Scientist: The target is a DUF2325 domain-containing protein from Siminovitchia terrae, possibly just one domain of it: MRSLLIVGADHLGIIPEKLSSLGFDEVLHINGRKAKMVKMSIPENTSYILVLTDYVNHNLSTMIKQRAKKQAIPIFYAKRSWCSIFKALKNIL

The starting antibody Fv, numbered sequentially along each chain, is: VH: EVKLVESGGGLVKPGGSLKLSCAASGFTVSSYEMSWVRQTADKRLEWVASIRDDGRTFYSGSVKGRFTISRDIARNILYLQMSSLRSEDTAMYYCARLSNSLSAFDYWGQGTLVTVSA VL: DVVVTQTPLSLPVSLGDQASISCRSSQSPDIEVAYKNLEWYLQKPGQSPKLLIYKTSNRASGVPDRFSGSGSGTDFTLKISRVEAEDLGVYYCFQFAKGLGTFGGGTKLEIK

Co-folded model of the target and the binder:
Amino acid sequence: MRSLLIVGADHLGIIPEKLSSLGFDEVLHINGRKAKMVKMSIPENTSYILVLTDYVNHNLSTMIKQRAKKQAIPIFYAKRSWCSIFKALKNIL
Amino acid sequence: EVKLVESGGGLVKPGGSLKLSCAASGFTVSSYEMSWVRQTADKRLEWVASIRDDGRTFYSGSVKGRFTISRDIARNILYLQMSSLRSEDTAMYYCARLSNSLSAFDYWGQGTLVTVSA
Amino acid sequence: DVVVTQTPLSLPVSLGDQASISCRSSQSPDIEVAYKNLEWYLQKPGQSPKLLIYKTSNRASGVPDRFSGSGSGTDFTLKISRVEAEDLGVYYCFQFAKGLGTFGGGTKLEIK
Repeated sequence: MRSLLIVGADHLGIIPEKLSSLGFDEVLHINGRKAKMVKMSIPENTSYILVLTDYVNHNLSTMIKQRAKKQAIPIFYAKRSWCSIFKALKNIL
Repeated sequence: EVKLVESGGGLVKPGGSLKLSCAASGFTVSSYEMSWVRQTADKRLEWVASIRDDGRTFYSGSVKGRFTISRDIARNILYLQMSSLRSEDTAMYYCARLSNSLSAFDYWGQGTLVTVSA
Repeated sequence: DVVVTQTPLSLPVSLGDQASISCRSSQSPDIEVAYKNLEWYLQKPGQSPKLLIYKTSNRASGVPDRFSGSGSGTDFTLKISRVEAEDLGVYYCFQFAKGLGTFGGGTKLEIK
């Protein structure tokens, strides 16, 4: 079972539905403007992390990168567009 | 033609160890995500552990640090090494295969009973 | 921690009735569930669980069309349009929640 955590943007639109058709069983989302970053933890057994670089607070992006490294979770970066997201993720699909 | 047969269950005292086996036929265990799921006497089901086709392992919080899922690819066997057993670990243990296309447990074994009692 | 609540725990029916089973999960205030698959399993007495529904609404091979699944987010439903004797047993929902596989507590479908 494969879980993707998307970090960034306010709204994902149709992106989660498109990702579900590519074999993700769960798509989780952290809004790019979340205020309570200090209490947040990456869910245990998260398979992959995708950071939407054009819609994310810099401190949130830095914290997620540090926690992903600590938990050995693969992390990817894309702009909030389907083309960019698919290109970033295609090798794990 | 797909078949899963669990074995190795039995009676064990608290603090003891036990190793379960799941013999698979009709497919290659290393090509699928394989899981252990247990059922307690009250009929509740609990996911225990999984090993993905890439070899990454995942554990429920209740067994992490005490149980180890592994496989022998050459013999086509899935294992569950259980240590520091507790009465709460008493259950029927099932081996289950995750379908690559369905992303769901499409085949289950018959189960092997583990009883942890003083 | 994600809590999965399945209701009702016991569902007595007459043959030919419609049955409806609910599966609901809790959601963390900091992390939203944008998409989640849900599965349904049936365990008949003396048997191992068997897949009924995958990816929320798709019937597994050999499952009659009187079974239907629906839902999204944190709320999911299994419906049986006309209960037959072969449908009796315990139904479980299953979801991958925050990287952990979680079963619902089960719903026993039994004759009234």

Colleague: The structures and every effect on binding are computed judgments from modelling the interface, not measurements.

Scientist: What does HC F58G + HC S103D + LC Y35L do?

Colleague: Predicted binding is reduced, so the start remains the running best. HC G58 gives up most of the ring's contact with target N45. HC D103 replaces a hydrogen bond to target D25 with a nearby negative charge, which plausibly repels it. LC L35 keeps the backbone bond to target V27 but trades packing on D25 for P16.

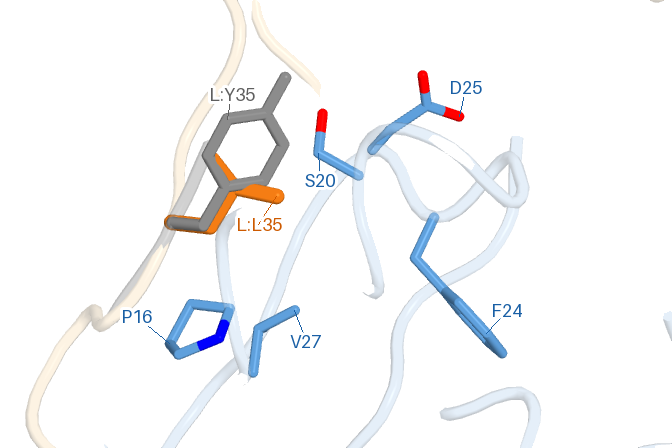
LC Y35L near target P16, S20, D25 and V27, with the old side chain gray, the new one orange and target residues blue. Throughout, dashed lines are the polar contacts of just the one model drawn; the text follows the consensus of the predictions, so the two can differ.

Scientist: How about LC A34V + LC K36S?

Colleague: This candidate is expected to be a stronger binder and becomes the running best. In CDR-L1, LC 34 pairs its backbone with V27 on a target strand. Valine keeps that bond and the packing on target P16 and V27, and adds H29. Its branched side chain suits strand geometry, which may help. LC 36 only grazes the target either way, though it could share the credit.

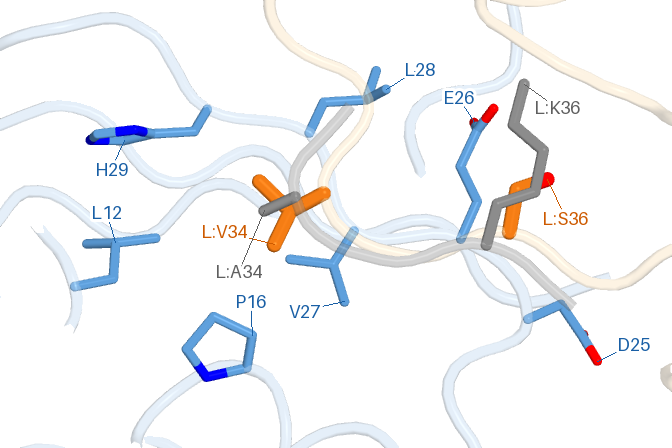
LC A34V + LC K36S beside target P16, D25, E26, V27 and H29.

Scientist: And LC E32Y + LC K98Y?

Colleague: Predicted binding is improved, and both substitutions carry forward. Their contacts don't explain why: LC 32 still bonds to target H29 backbone to backbone, while LC 98, in CDR-L3, keeps its backbone bond to target E26 and its packing on L28 and P43. An aromatic ring may suit that nonpolar patch better than lysine. Elsewhere, HC R56 gains a hydrogen bond to target S47's backbone.

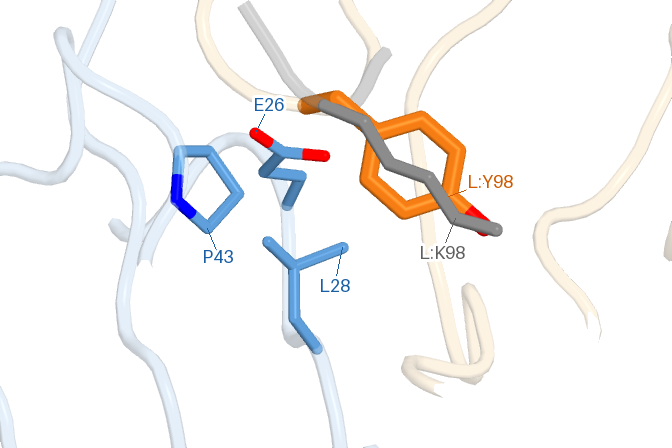
LC K98Y with target E26, L28 and P43.

Scientist: What happens with LC I31K + LC S36N + LC Y98N?

Colleague: It is expected to be a much weaker binder. LC I31 packs against target L28, I30 and P43, whereas lysine loses those contacts and lies near the similarly charged target K36. LC N98 keeps its backbone bond but leaves target L28 and P43. LC 36 stays peripheral, so the likeliest cause is removing two side chains from one hydrophobic patch.

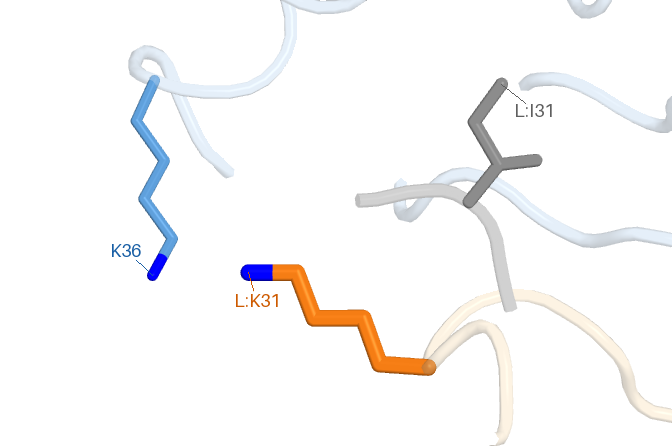
LC I31K and target K36, with the old binder overlaid on the new pose.

Scientist: What about LC F94N + LC F96N?

Colleague: Predicted binding is sharply reduced. In CDR-L3, LC F96 lies across target M1, S3, D25 and E26, and asparagine retains only M1. LC 94 goes from brushing target M1 to having no consistent contact. Small polar side chains probably cover this surface poorly, and the rings may also support the antibody's own structure.

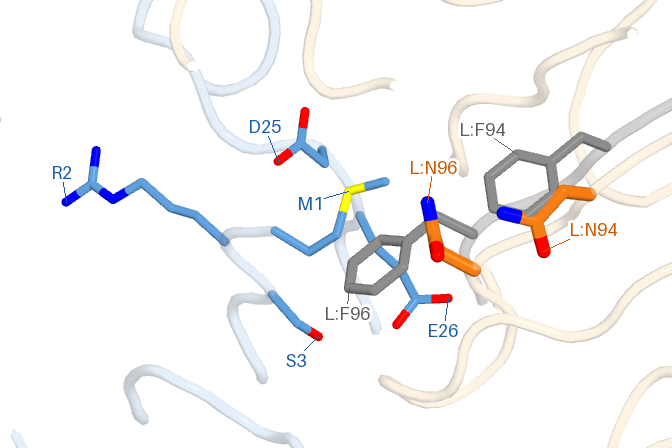
LC F94N + LC F96N around target M1, S3, D25 and E26.

Scientist: How does LC Y35L + LC G99Q fare?

Colleague: The prediction is for a weaker binder. LC Q99 adds hydrogen bonds to target S3 and T46 and packs more widely, but loses glycine's backbone bond to N45. LC L35 stops packing on target D25 and E26, and LC N37 loses its backbone pairing with D25. The new contacts apparently fail to offset those losses.

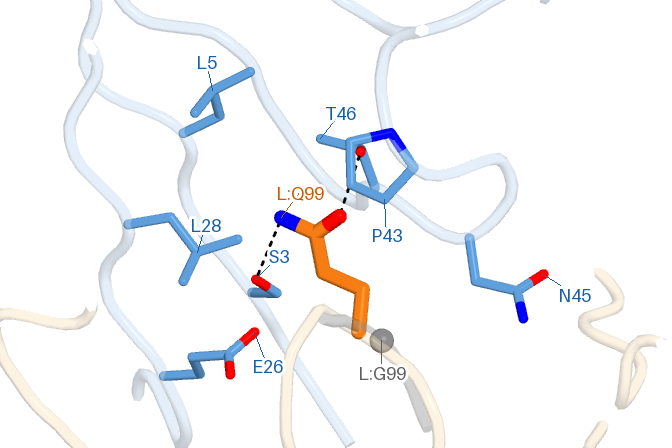
LC G99Q among target S3, E26, L28, P43, N45 and T46.

Scientist: Suppose the substitutions are LC I31L + LC Y35F?

Colleague: Predicted binding is reduced, though both changes are conservative. LC L31 keeps the hydrophobic contacts and adds target M40. LC F35 gains target L19 and F24 but loses D25, and LC Y98 comes away from target P43. A subtle change in fit may be responsible, but the contacts offer no clear explanation.

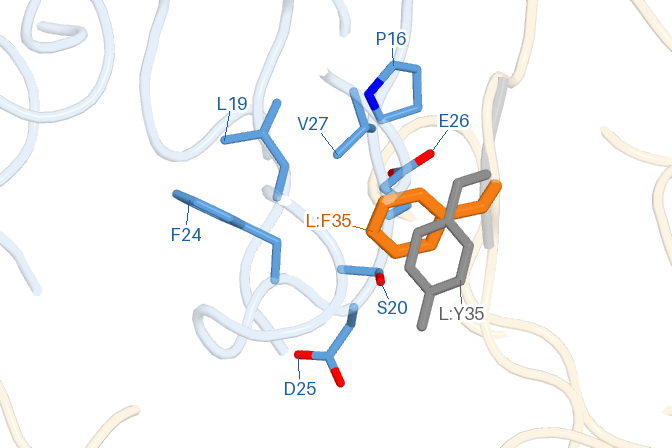
LC Y35F beside target L19, S20, F24, D25, E26 and V27.

Scientist: What comes of LC D30E + LC Y32D + LC N37D?

Colleague: Predicted binding is essentially unchanged, and the running best stands. LC E30 loses the salt bridge to target K34, and LC D37 swaps its hydrogen bonds with target D25 for a like-charge encounter. LC D32 keeps the backbone bond to target H29, which needs no particular side chain. The lost bonds may contribute little, or the substitutions may offset one another.

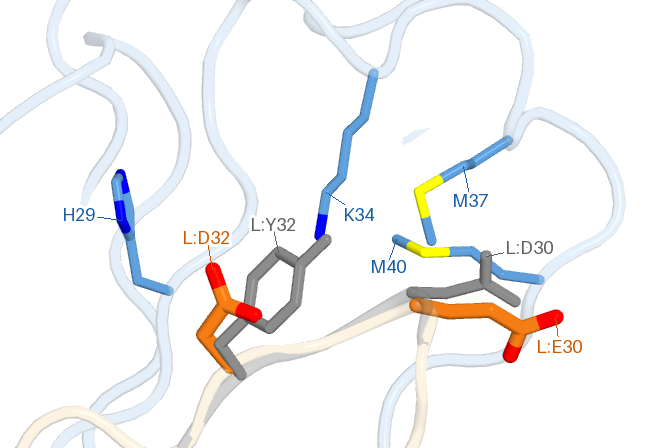
LC D30E + LC Y32D near target H29, K34 and M40.

Scientist: And HC S103G + LC Y98F?

Colleague: A much weaker binder is predicted. Each substitution removes a hydroxyl. In CDR-H3, HC G103 loses serine's hydrogen bond to target D25, while LC F98 retains tyrosine's contacts. LC D30's salt bridge to target K34 also disappears. The serine bond is the more visible suspect, but the two substitutions cannot be separated here.

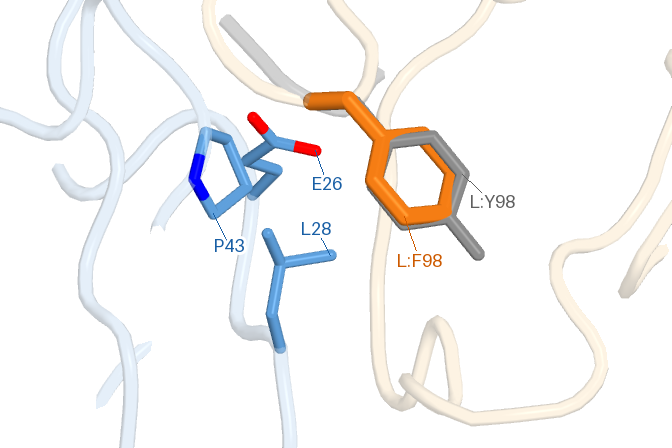
LC Y98F against target E26, L28 and P43.

Scientist: What does LC S36Y + LC F96M + LC L100F give?

Colleague: Predicted binding is reduced. LC M96 touches the same target residues as phenylalanine, and the new rings at LC 36 and LC 100 hardly reach the target. The visible losses are indirect: LC D30's salt bridge to target K34 and LC Y98's packing on target P43. Extra bulk or the more flexible methionine may shift the loops.

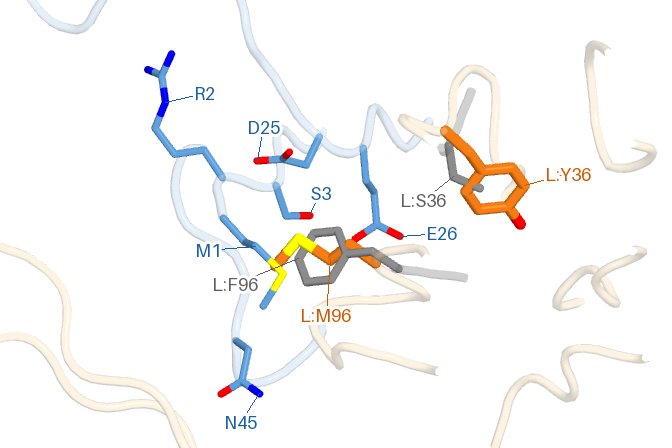
LC S36Y + LC F96M near target M1, S3, D25 and E26.

Scientist: How about LC Y32K + LC V34T + LC Y98F?

Colleague: This candidate is expected to be a weaker binder. LC K32 preserves the backbone bond to target H29. LC T34 adds a hydrogen bond to target V27's backbone but stops packing on V27 and H29, and LC F98 loses target P43. Both candidates with LC Y98F lose predicted binding, hinting that tyrosine is preferable, although neither isolates it.

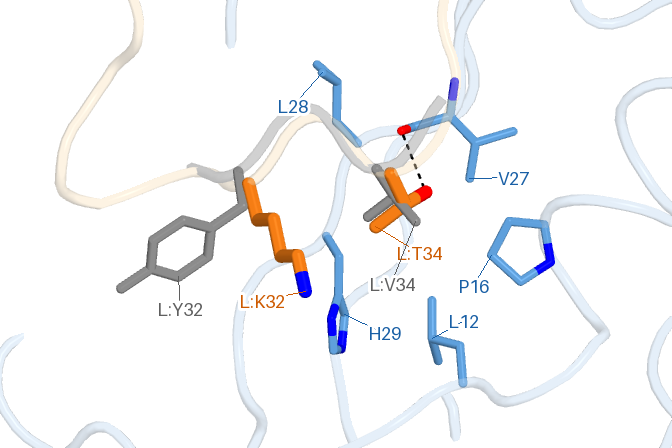
LC V34T + LC Y32K beside target P16, V27 and H29.

Scientist: What about HC E33Y + HC L98I?

Colleague: Predicted binding stays about level, so neither is kept. In CDR-H1, HC Y33 replaces a hydrogen bond to target M1's backbone with packing on that residue. In CDR-H3, HC I98 packs on target M1 as leucine does. The target's N-terminal residue seems to accept more than one arrangement of neighbours.

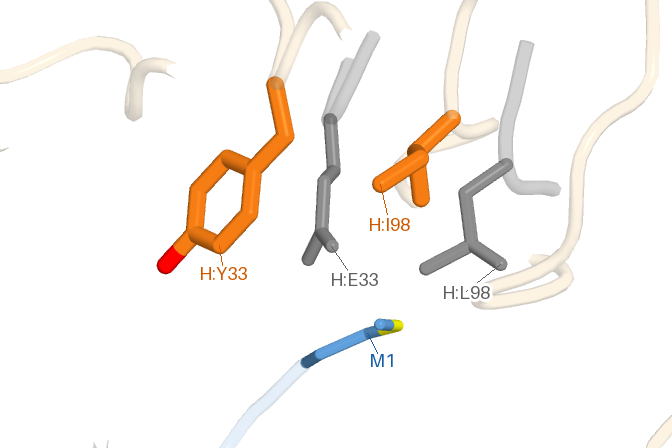
HC E33Y + HC L98I around target M1.

Scientist: And if the candidate is LC D30F + LC G99I?

Colleague: Then predicted binding is reduced. LC F30 gives up the salt bridge to target K34 for only glancing contacts. LC I99 packs on target P43 and N45 but loses the backbone bonds to E26 and N45. LC D30E sheds the same salt bridge without an overall penalty, so I suspect the branched isoleucine, which may distort CDR-L3.

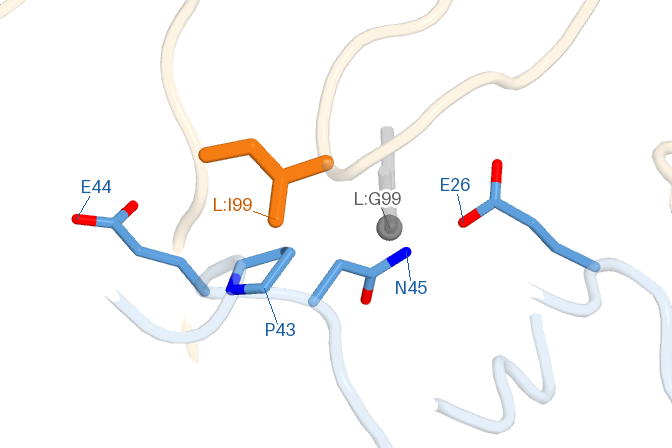
LC G99I with target E26, P43, E44 and N45.

Scientist: What is the effect of LC I31N + LC N37R?

Colleague: Predicted binding is greatly reduced. LC R37 keeps its backbone pairing with target D25 and adds a salt bridge, but HC S103 loses its bond to that aspartate. LC N31 abandons target L28, I30 and P43. As with lysine there, a polar side chain leaves the patch, reinforcing the inference that LC 31 needs to be hydrophobic.

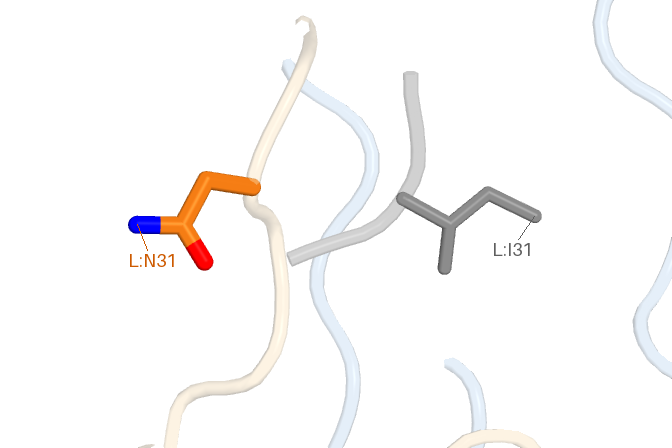
LC I31N, with the old binder overlaid on the new pose and no target residue close enough to draw.

Scientist: How does HC F58I + LC V34D turn out?

Colleague: Predicted binding is effectively unchanged, and neither carries forward. In CDR-H2, HC I58 still packs on target N45. LC D34 loses packing on target V27 and H29 but keeps P16 and the backbone bond to V27. That tolerance suggests the backbone pairing matters more than valine's packing, and cautions against blaming threonine for the earlier decline.

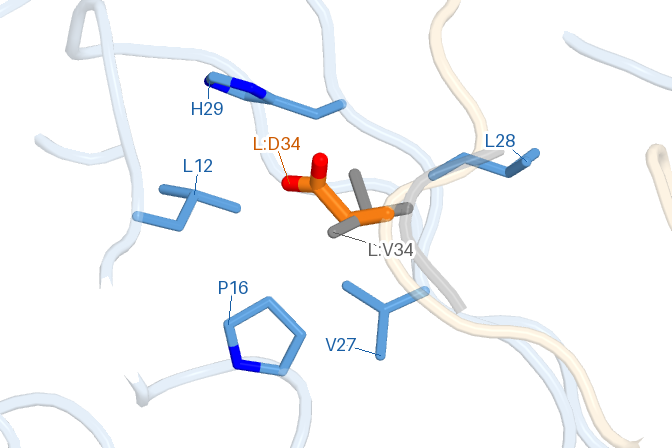
LC V34D near target P16, V27 and H29.

Scientist: What about HC F58Y + LC Y35M + LC G99S?

Colleague: It is expected to be a stronger binder and takes over as the running best. HC Y58 keeps its packing on target N45 and adds a hydrogen bond to M1's backbone. Flexible LC M35 retains tyrosine's contacts and adds target F24. LC S99 preserves both backbone bonds, unlike glutamine or isoleucine, and adds a hydrogen bond to target N45's backbone. Any of the three could contribute.

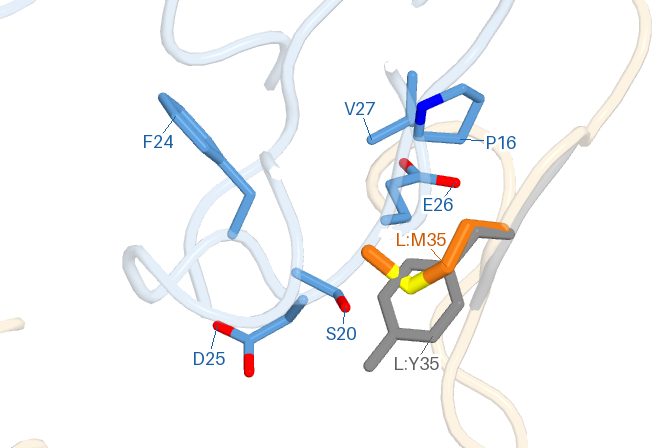
LC Y35M against target S20, F24, D25, E26 and V27.

Scientist: Which design is best overall?

Colleague: That one, which is expected to be a far stronger binder than the start, with a confidently modelled interface. It carries HC F58Y + LC E32Y + LC A34V + LC Y35M + LC K36S + LC K98Y + LC G99S: VH: EVKLVESGGGLVKPGGSLKLSCAASGFTVSSYEMSWVRQTADKRLEWVASIRDDGRTYYSGSVKGRFTISRDIARNILYLQMSSLRSEDTAMYYCARLSNSLSAFDYWGQGTLVTVSA VL: DVVVTQTPLSLPVSLGDQASISCRSSQSPDIYVVMSNLEWYLQKPGQSPKLLIYKTSNRASGVPDRFSGSGSGTDFTLKISRVEAEDLGVYYCFQFAYSLGTFGGGTKLEIK

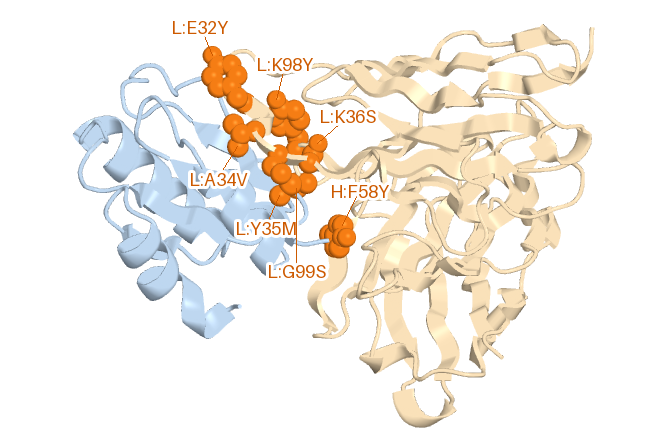
The final complex, with the target pale blue, the binder pale orange and side chains that differ from the start as orange spheres.

Scientist: So what does this target want from a binder?

Colleague: The predictions favor CDR-L1 pairing its backbone with target D25, V27 and H29, with some side-chain freedom at LC 32 and LC 34. They favor isoleucine at LC 31 and tyrosine at LC 98 over the nonpolar patch around target L28 and P43, phenylalanine at LC 96 against target M1 and S3, and methionine at LC 35 beside target S20 and F24. Hydroxyls appear useful at HC 103 for target D25 and HC 58 for target M1, while LC 99 suits a small residue that preserves its backbone bonds.

Since substitutions come in groups, these individual preferences are inferences. The predictions argue against polar replacements at LC 31, asparagines at LC 94 and LC 96, losing the HC 103 serine, and bulk at LC 99, even where a candidate gains contacts elsewhere.